# Mutations in a nanobody designed against SinR

The target is the putative transcriptional regulator SinR from Clostridiaceae.

Target sequence, possibly a single domain of the protein: MFNKEKIIKLLSEKGWSAYKLCKKANIPQSTVSDILTGKRKNPTAETLAKIADALGVSVNEFFDNEDIPTEEKSIEKLNKTIKENKIETIAAHFEGEDFTDEDIEDIENFIRFILSKKKK

Starting nanobody, numbered sequentially along the chain: QVQLQESGGGLVQAGGSLRLSCAASGSVRIIVTADWDRQAPGKQRELVATIDGEDDTDYADSVKGRFTISRDNAKNTVYLQMNSLKPEDTAVYYCNALIRDTRGLPGIYWGQGTQVTVSS

The predicted pose of the binder on its target:
Amino acid sequence: MFNKEKIIKLLSEKGWSAYKLCKKANIPQSTVSDILTGKRKNPTAETLAKIADALGVSVNEFFDNEDIPTEEKSIEKLNKTIKENKIETIAAHFEGEDFTDEDIEDIENFIRFILSKKKK
Amino acid sequence: QVQLQESGGGLVQAGGSLRLSCAASGSVRIIVTADWDRQAPGKQRELVATIDGEDDTDYADSVKGRFTISRDNAKNTVYLQMNSLKPEDTAVYYCNALIRDTRGLPGIYWGQGTQVTVSS
Repeated sequence: MFNKEKIIKLLSEKGWSAYKLCKKANIPQSTVSDILTGKRKNPTAETLAKIADALGVSVNEFFDNEDIPTEEKSIEKLNKTIKENKIETIAAHFEGEDFTDEDIEDIENFIRFILSKKKK
Repeated sequence: QVQLQESGGGLVQAGGSLRLSCAASGSVRIIVTADWDRQAPGKQRELVATIDGEDDTDYADSVKGRFTISRDNAKNTVYLQMNSLKPEDTAVYYCNALIRDTRGLPGIYWGQGTQVTVSS
């Protein structure tokens, strides 16, 4: 289920206003307002993809996990983390392995942790 | 809980000035970001001014040099100083703000709007 509070939390962390989100995501101001107020409970996939790209996250981070098939969600999230952090070489070394959802989540968290140290 | 209330609107002659206030009340710890928007009859809502978490400001081209946004967290209030007003500035002005409440939880809030009418 889409959860607008996840977007609001990211805006707070970045110090972005609703307007800055509009400009970075290239979406209408009324659309951002409707999403953030809860008037638009089911934004289109295109709109959410634009917001996710602007915020530097996967669109899956805007949903409660029970609404997305676990395997597809895990793979999509890992791919986004890899692309956002430009670690394609490492991903190639893991190609062909059978990963459980738990394994993918562990890899994703480890990558985020390591990269959070570097971006400081 | 947090509420925003705009004030300071009214009728003014062209060339005059108004100062709008957007006061946050309730469990407010800090205003992180704020936007002023406006909507004239039959027109889409448009940004007027924004201030982000690092005090960077931006303005619509139509108001640059005439309008100034500011934030006073000691008073939990955001201001819009409007100088050299023109008839085309006639609109309902809305504020929104990203606010951390006294528990540190982020939220985004909208006011109900205040009418500004600029006569020839």

All structures and outcomes here are computed, and no statement about binding has been tested by experiment.

1. The interaction made by the G53V, D58N, L98F mutant is predicted to lose much of its strength against the starting design. Originally, Gly53 in CDR2 forms a backbone-to-backbone hydrogen bond with target Gly15, Asp58 in the same loop grazes target Tyr19, and Leu98 in CDR3 rests against target Leu11 and Ser12. The mutant cannot be placed reliably on the target. Valine may restrict a backbone that needs glycine's freedom, but the loss cannot be assigned to any one of the three mutations.

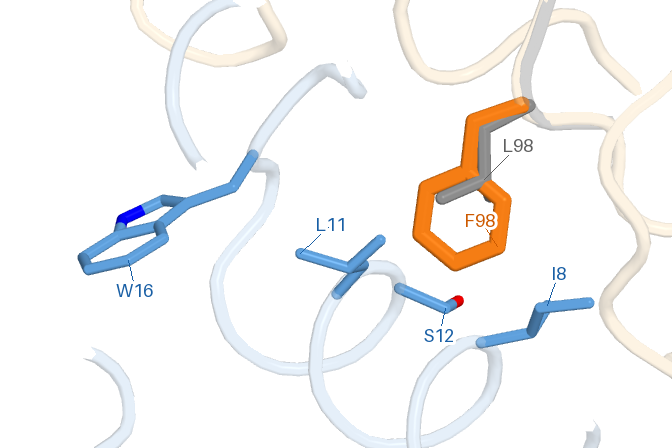
L98F laid onto the earlier pose near target Ile8, Leu11, Ser12 and Trp16, with the old side chain gray, the new one orange and target residues blue. Each close-up shows one of several predicted models, with close polar atoms joined by dashes; the text goes by what most predictions agree on, which may be fewer bonds.

2. Predicted binding with D58E holds at about the starting level. Glutamate keeps the negative charge and adds a methylene group, so the binder's side chain now lies against target Tyr19, which the aspartate only brushes. The closer contact brings no evident gain, and the starting design remains the running best.

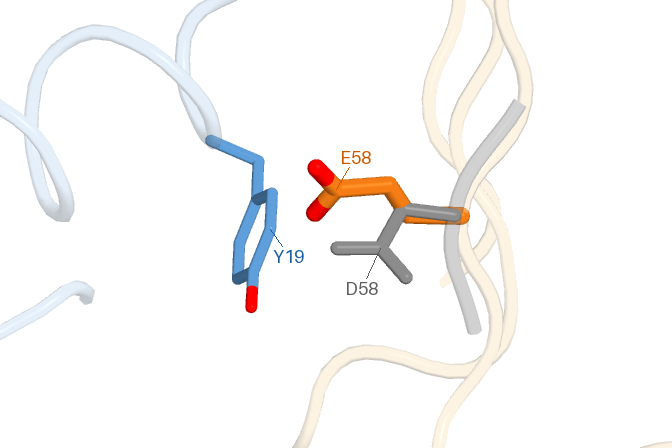
D58E beside target Tyr19.

3. The D35S mutant probably binds far less strongly than the running best. Asp35 in CDR1 hydrogen-bonds to target Ser17 and to the backbone of target Tyr19, while also packing against that tyrosine. With serine, no dependable binding arrangement emerges. A short, neutral hydroxyl presumably cannot replace a carboxylate that accepts hydrogen bonds from neighbouring donors. Asp35 stays.

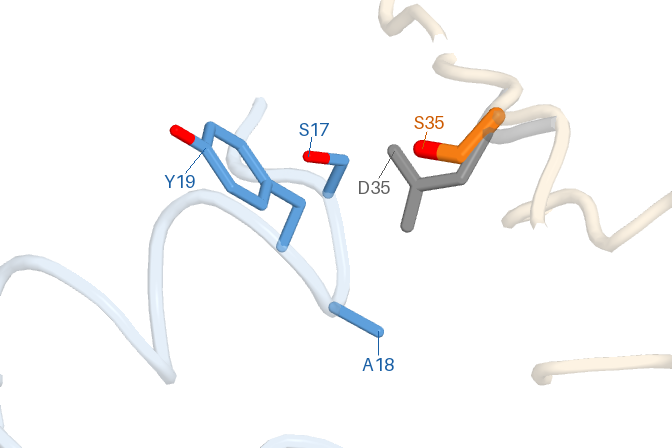
D35S laid onto the earlier pose near target Ser17, Ala18 and Tyr19.

4. The modelled interaction made by the D58E, G104D, L105I mutant gains strength over the running best. Glu58 now forms a salt bridge with target Lys23, although the binder's framework residue Leu47 loses a backbone hydrogen bond to target Gln29. Positions 104 and 105 in CDR3 have no lasting contact with the target before or after. Since D58E alone makes little difference, the CDR3 mutations may help indirectly, perhaps through the shape or charge of the loop, but their contributions are not separated. All three are carried forward.

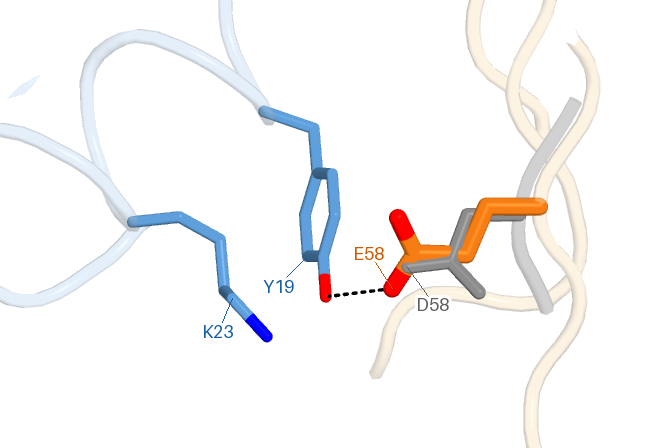
D58E with target Tyr19 and Lys23.

5. Binding with P106N is predicted to worsen sharply. In the running best, Pro106 of CDR3 lies against Lys9 and Ser12 on a target helix. Asparagine keeps the contact with Ser12 and adds a hydrogen bond to it, but no longer touches Lys9. The new bond apparently does not make up for the proline ring, which offers a nonpolar surface and may also hold the loop in shape. The proline is retained.

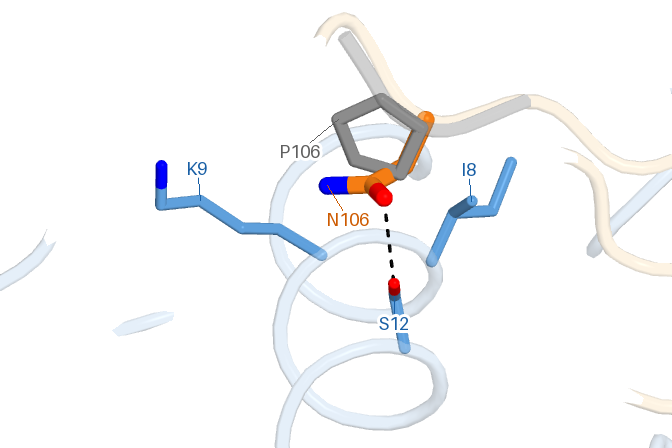
P106N near target Ile8, Lys9 and Ser12, with the old binder laid onto the new pose.

6. The G53L, G107R, I108L mutant is expected to bind far less strongly than the running best. It alters the CDR2 glycine whose backbone bonds to target Gly15, a CDR3 glycine that skims target Ile8, and an isoleucine that sits against target Ile8 and Leu36. No convincing complex results, and none of the mutations is kept. As in mutant 1, a hydrophobic side chain replaces Gly53, which casts suspicion on that position without isolating it. The bulky arginine or the differently branched leucine at 108 could also be responsible.

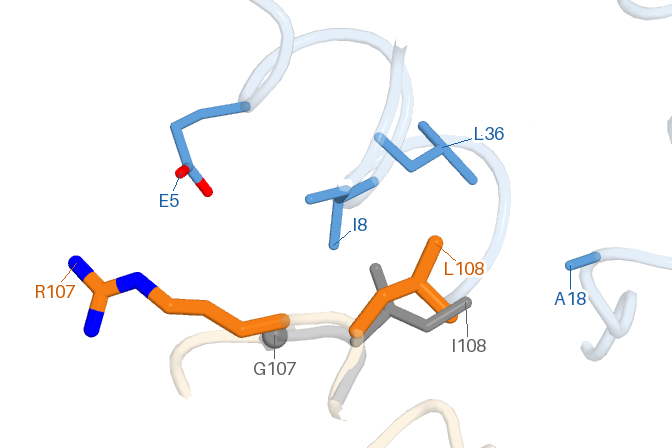
I108L and G107R laid onto the earlier pose near target Glu5, Ile8, Ala18 and Leu36.

7. The interaction made by the T33W mutant is predicted to lose a great deal of strength against the running best. Thr33 in CDR1 fits against the target loop formed by Gly15, Trp16 and Ser17. With tryptophan, the binder has no well-defined position on the target. The likely reason is that a large indole cannot be accommodated so close to the loop, and the mutation is discarded.

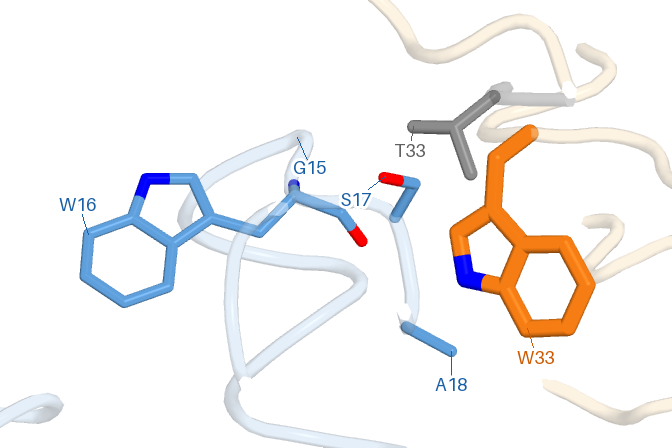
T33W with target Gly15, Trp16, Ser17 and Ala18.

8. Computed binding with L98E worsens greatly. Leu98 covers target Leu11 and Ser12, whereas the glutamate mutant yields no trustworthy complex. Placing a carboxylate against this partly hydrophobic helix surface would strip it of water with no obvious charged partner in return. The running best is unchanged.

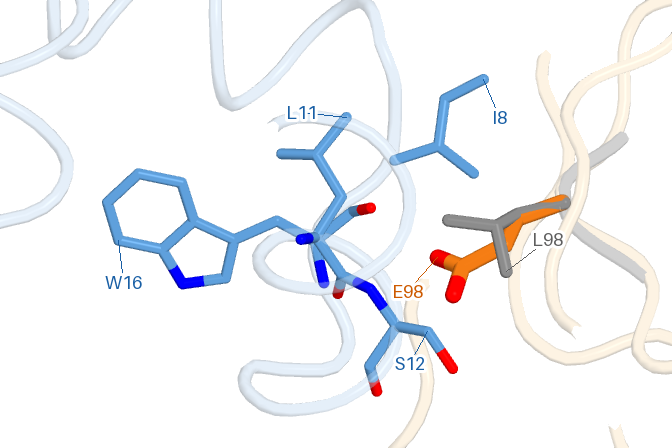
L98E laid onto the earlier pose near target Ile8, Leu11, Ser12 and Trp16.

9. The T50N mutant is predicted to bind far less strongly than the running best. Thr50 in CDR2 hydrogen-bonds to target Ser17 and leans on target Tyr19. Asparagine can also form hydrogen bonds, yet the mutant finds no reliable placement. Its amide may be too polar for a spot beside the tyrosine ring, where threonine offers a methyl group. The mutation is not adopted.

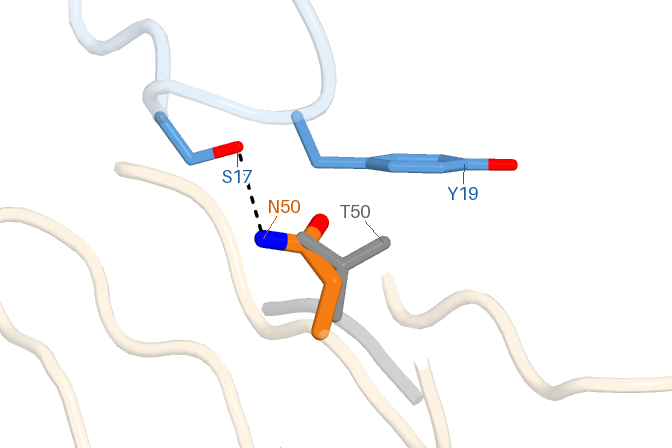
T50N with target Ser17 and Tyr19.

10. The predicted interaction made by the T33S mutant gains strength over the running best. Where threonine only packs against the target loop, the binder's serine hydrogen-bonds to the backbone of Trp16 and Ser17 and stays in contact with Ser17. Removing the methyl group plausibly lets the hydroxyl settle closer to that backbone. The neighbouring Val32 of the binder now touches target Gly15, while framework Trp110 loses contact with the target's own Ser33. T33S joins the running best.

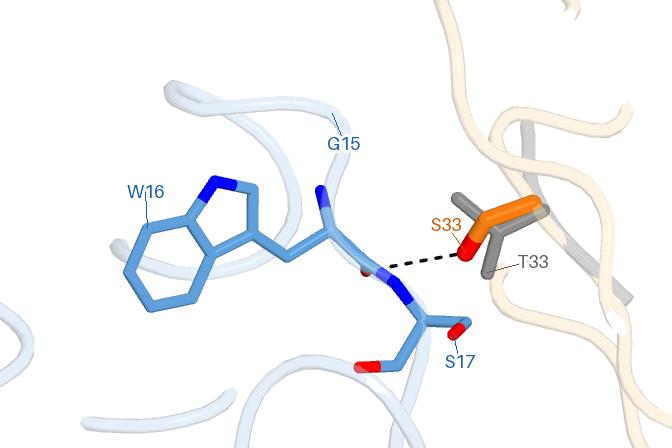
T33S with target Gly15, Trp16 and Ser17.

11. Binding with L98K is expected to worsen severely. The leucine's packing against target Leu11 and Ser12 gives way to a complex that cannot be modelled with confidence. Lysine and glutamate thus fare alike despite their opposite signs, which suggests that the difficulty lies in burying any charge here. Leu98 remains in the running best.

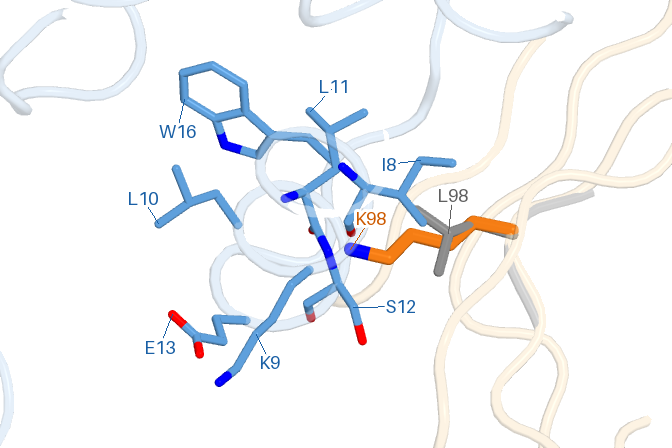
L98K laid onto the earlier pose near target Ile8 to Glu13 and Trp16.

12. The D52Q mutant probably binds much less strongly than the running best. Asp52 in CDR2 forms a salt bridge with target Lys20. Glutamine instead lies against target Trp16 and Lys20 and hydrogen-bonds to the backbone of target Ser17. Although it touches more of the target, the neutral amide cannot pair with the lysine's charge, and that loss seems to dominate. Asp52 is kept.

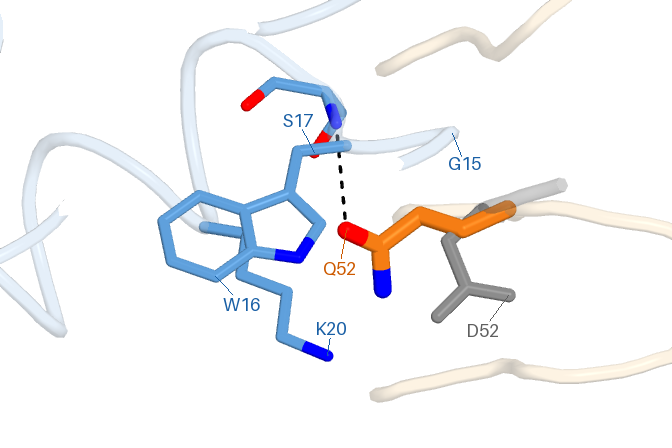
D52Q with target Gly15, Trp16, Ser17 and Lys20.

13. The interaction made by the R100F mutant is computed to lose strength against the running best. Arg100 in CDR3 hydrogen-bonds to target Ser12, and phenylalanine merely rests against that residue. A rigid aromatic ring may fit poorly beside the small polar serine, although this mutant alone cannot distinguish a poor fit from the cost of the missing bond. The arginine stays.

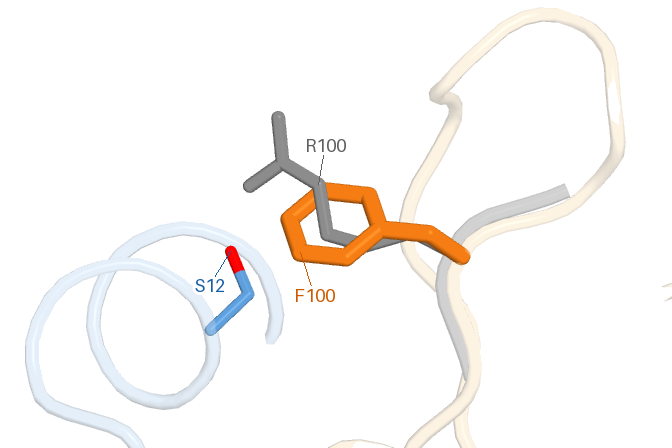
R100F beside target Ser12.

14. Predicted binding with T50M improves. Methionine gives up the threonine's hydrogen bond to target Ser17 and packs against both Ser17 and Tyr19, while the binder's Glu58 gains a hydrogen bond to Tyr19. Taken with the asparagine result, this suggests that position 50 benefits more from nonpolar contact than from hydrogen bonding, with the flexible methionine adapting to the tyrosine ring. T50M is carried forward.

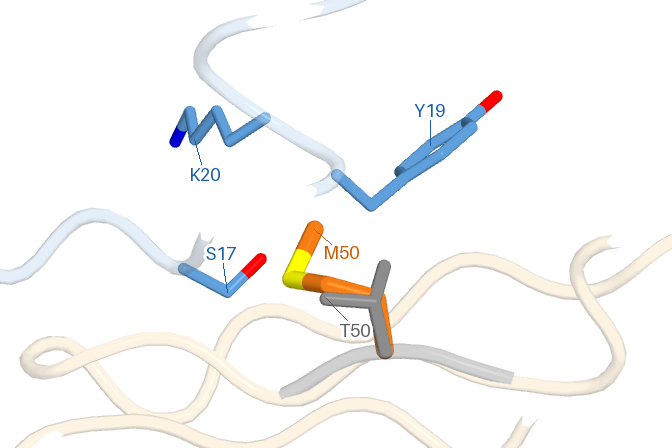
T50M near target Ser17, Tyr19 and Lys20, with the old binder laid onto the new pose.

15. The R100I mutant probably binds about as strongly as the running best. Isoleucine loses the hydrogen bond to target Ser12 and makes no persistent contact of its own, and the binder's Glu58 no longer packs against target Tyr19. The arginine's bond therefore appears dispensable, so the loss seen with phenylalanine more likely reflects the ring itself. With no gain from the exchange, Arg100 is retained.

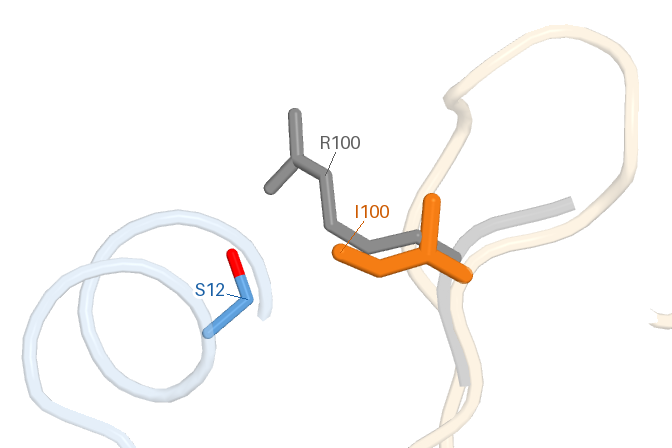
R100I near target Ser12.

16. The modelled interaction made by the D35A mutant loses much of its strength against the running best. Alanine keeps none of the aspartate's contacts with target Ser17 and Tyr19, and the binder's Glu58 also loses its hydrogen bond and packing with Tyr19. Together with the serine result, this points to Asp35 as an anchor that helps position the surrounding interface. It is left in place.

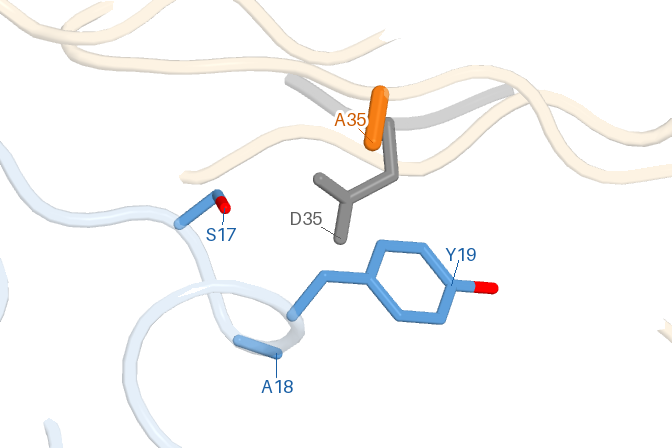
D35A with target Ser17, Ala18 and Tyr19.

17. Binding with L98F is predicted to improve. Leucine touches target Leu11 and Ser12, whereas phenylalanine keeps Leu11 and extends to Ile8, Ser17 and Ala18. The larger ring appears to fill a mostly hydrophobic site between the helices. The binder's Val32 gains contact with target Ser12 as Pro106 loses it. L98F is also present in mutant 1, whose poor result may therefore stem from its other mutations or from the earlier background. This mutant becomes the running best.

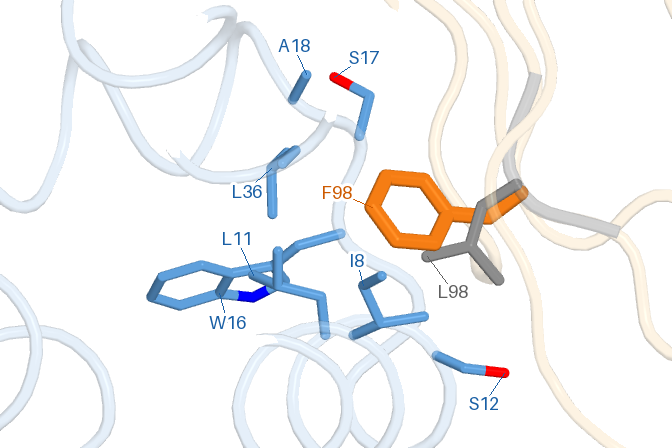
L98F with target Ile8, Leu11, Ser12, Trp16, Ser17, Ala18 and Leu36.

18. The S33D mutant is expected to bind far less strongly than the running best. The binder's serine hydrogen-bonds to the backbone of target Trp16 and Ser17, but with aspartate no credible complex is obtained. A carboxylate is larger, is costly to bury and cannot donate a hydrogen bond as the hydroxyl can, any of which could matter in this close fit. The serine is kept.

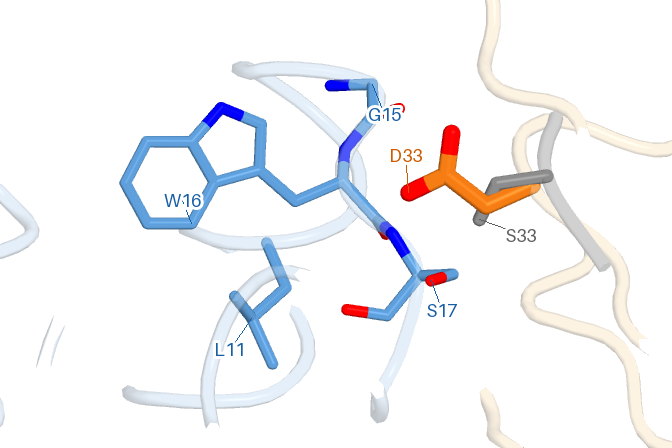
S33D laid onto the earlier pose near target Leu11, Gly15, Trp16 and Ser17.

The best design overall is mutant 17, which carries T33S, T50M, D58E, L98F, G104D and L105I. Its interface is modelled with confidence, and it is predicted to bind far more strongly than the starting design.

Final sequence: QVQLQESGGGLVQAGGSLRLSCAASGSVRIIVSADWDRQAPGKQRELVAMIDGEDDTEYADSVKGRFTISRDNAKNTVYLQMNSLKPEDTAVYYCNAFIRDTRDIPGIYWGQGTQVTVSS

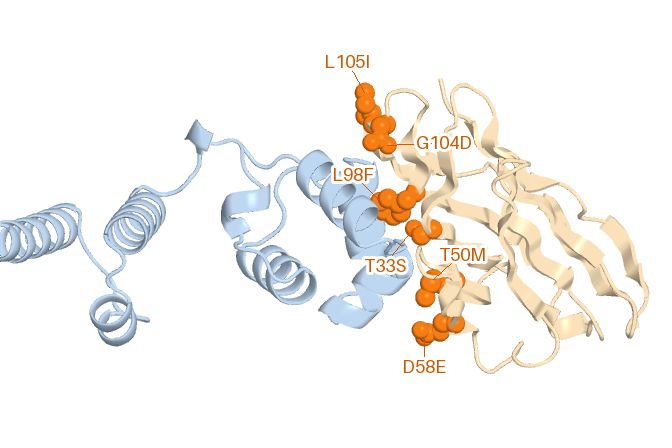
The final complex, with the target pale blue, the binder pale orange and the side chains that differ from the start shown as orange spheres.

The predictions favor a binder that meets the target's Gly15 to Lys20 stretch with closely fitted polar groups: a small hydroxyl at position 33 for the loop backbone, aspartate at 35 for Ser17 and the Tyr19 backbone, and aspartate at 52 for Lys20. Around these they favor nonpolar packing, with methionine at 50 against Tyr19, phenylalanine at 98 against Ile8, Leu11 and Ala18, and proline at 106 against Lys9. The binder's Gly53, Ile108 and Trp110 also keep their contacts with the target, though none is tested alone. Position 100 accepts arginine or isoleucine, and the benefit of Glu58, Asp104 and Ile105 is seen only in combination.

The changes to avoid, by the same predictions, are bulk or negative charge at 33, shortening Asp35, neutralising Asp52, asparagine at 50 or 106, charge of either sign at 98 and phenylalanine at 100. An added hydrogen bond is not enough when it comes at the expense of a salt bridge or a well-placed nonpolar side chain.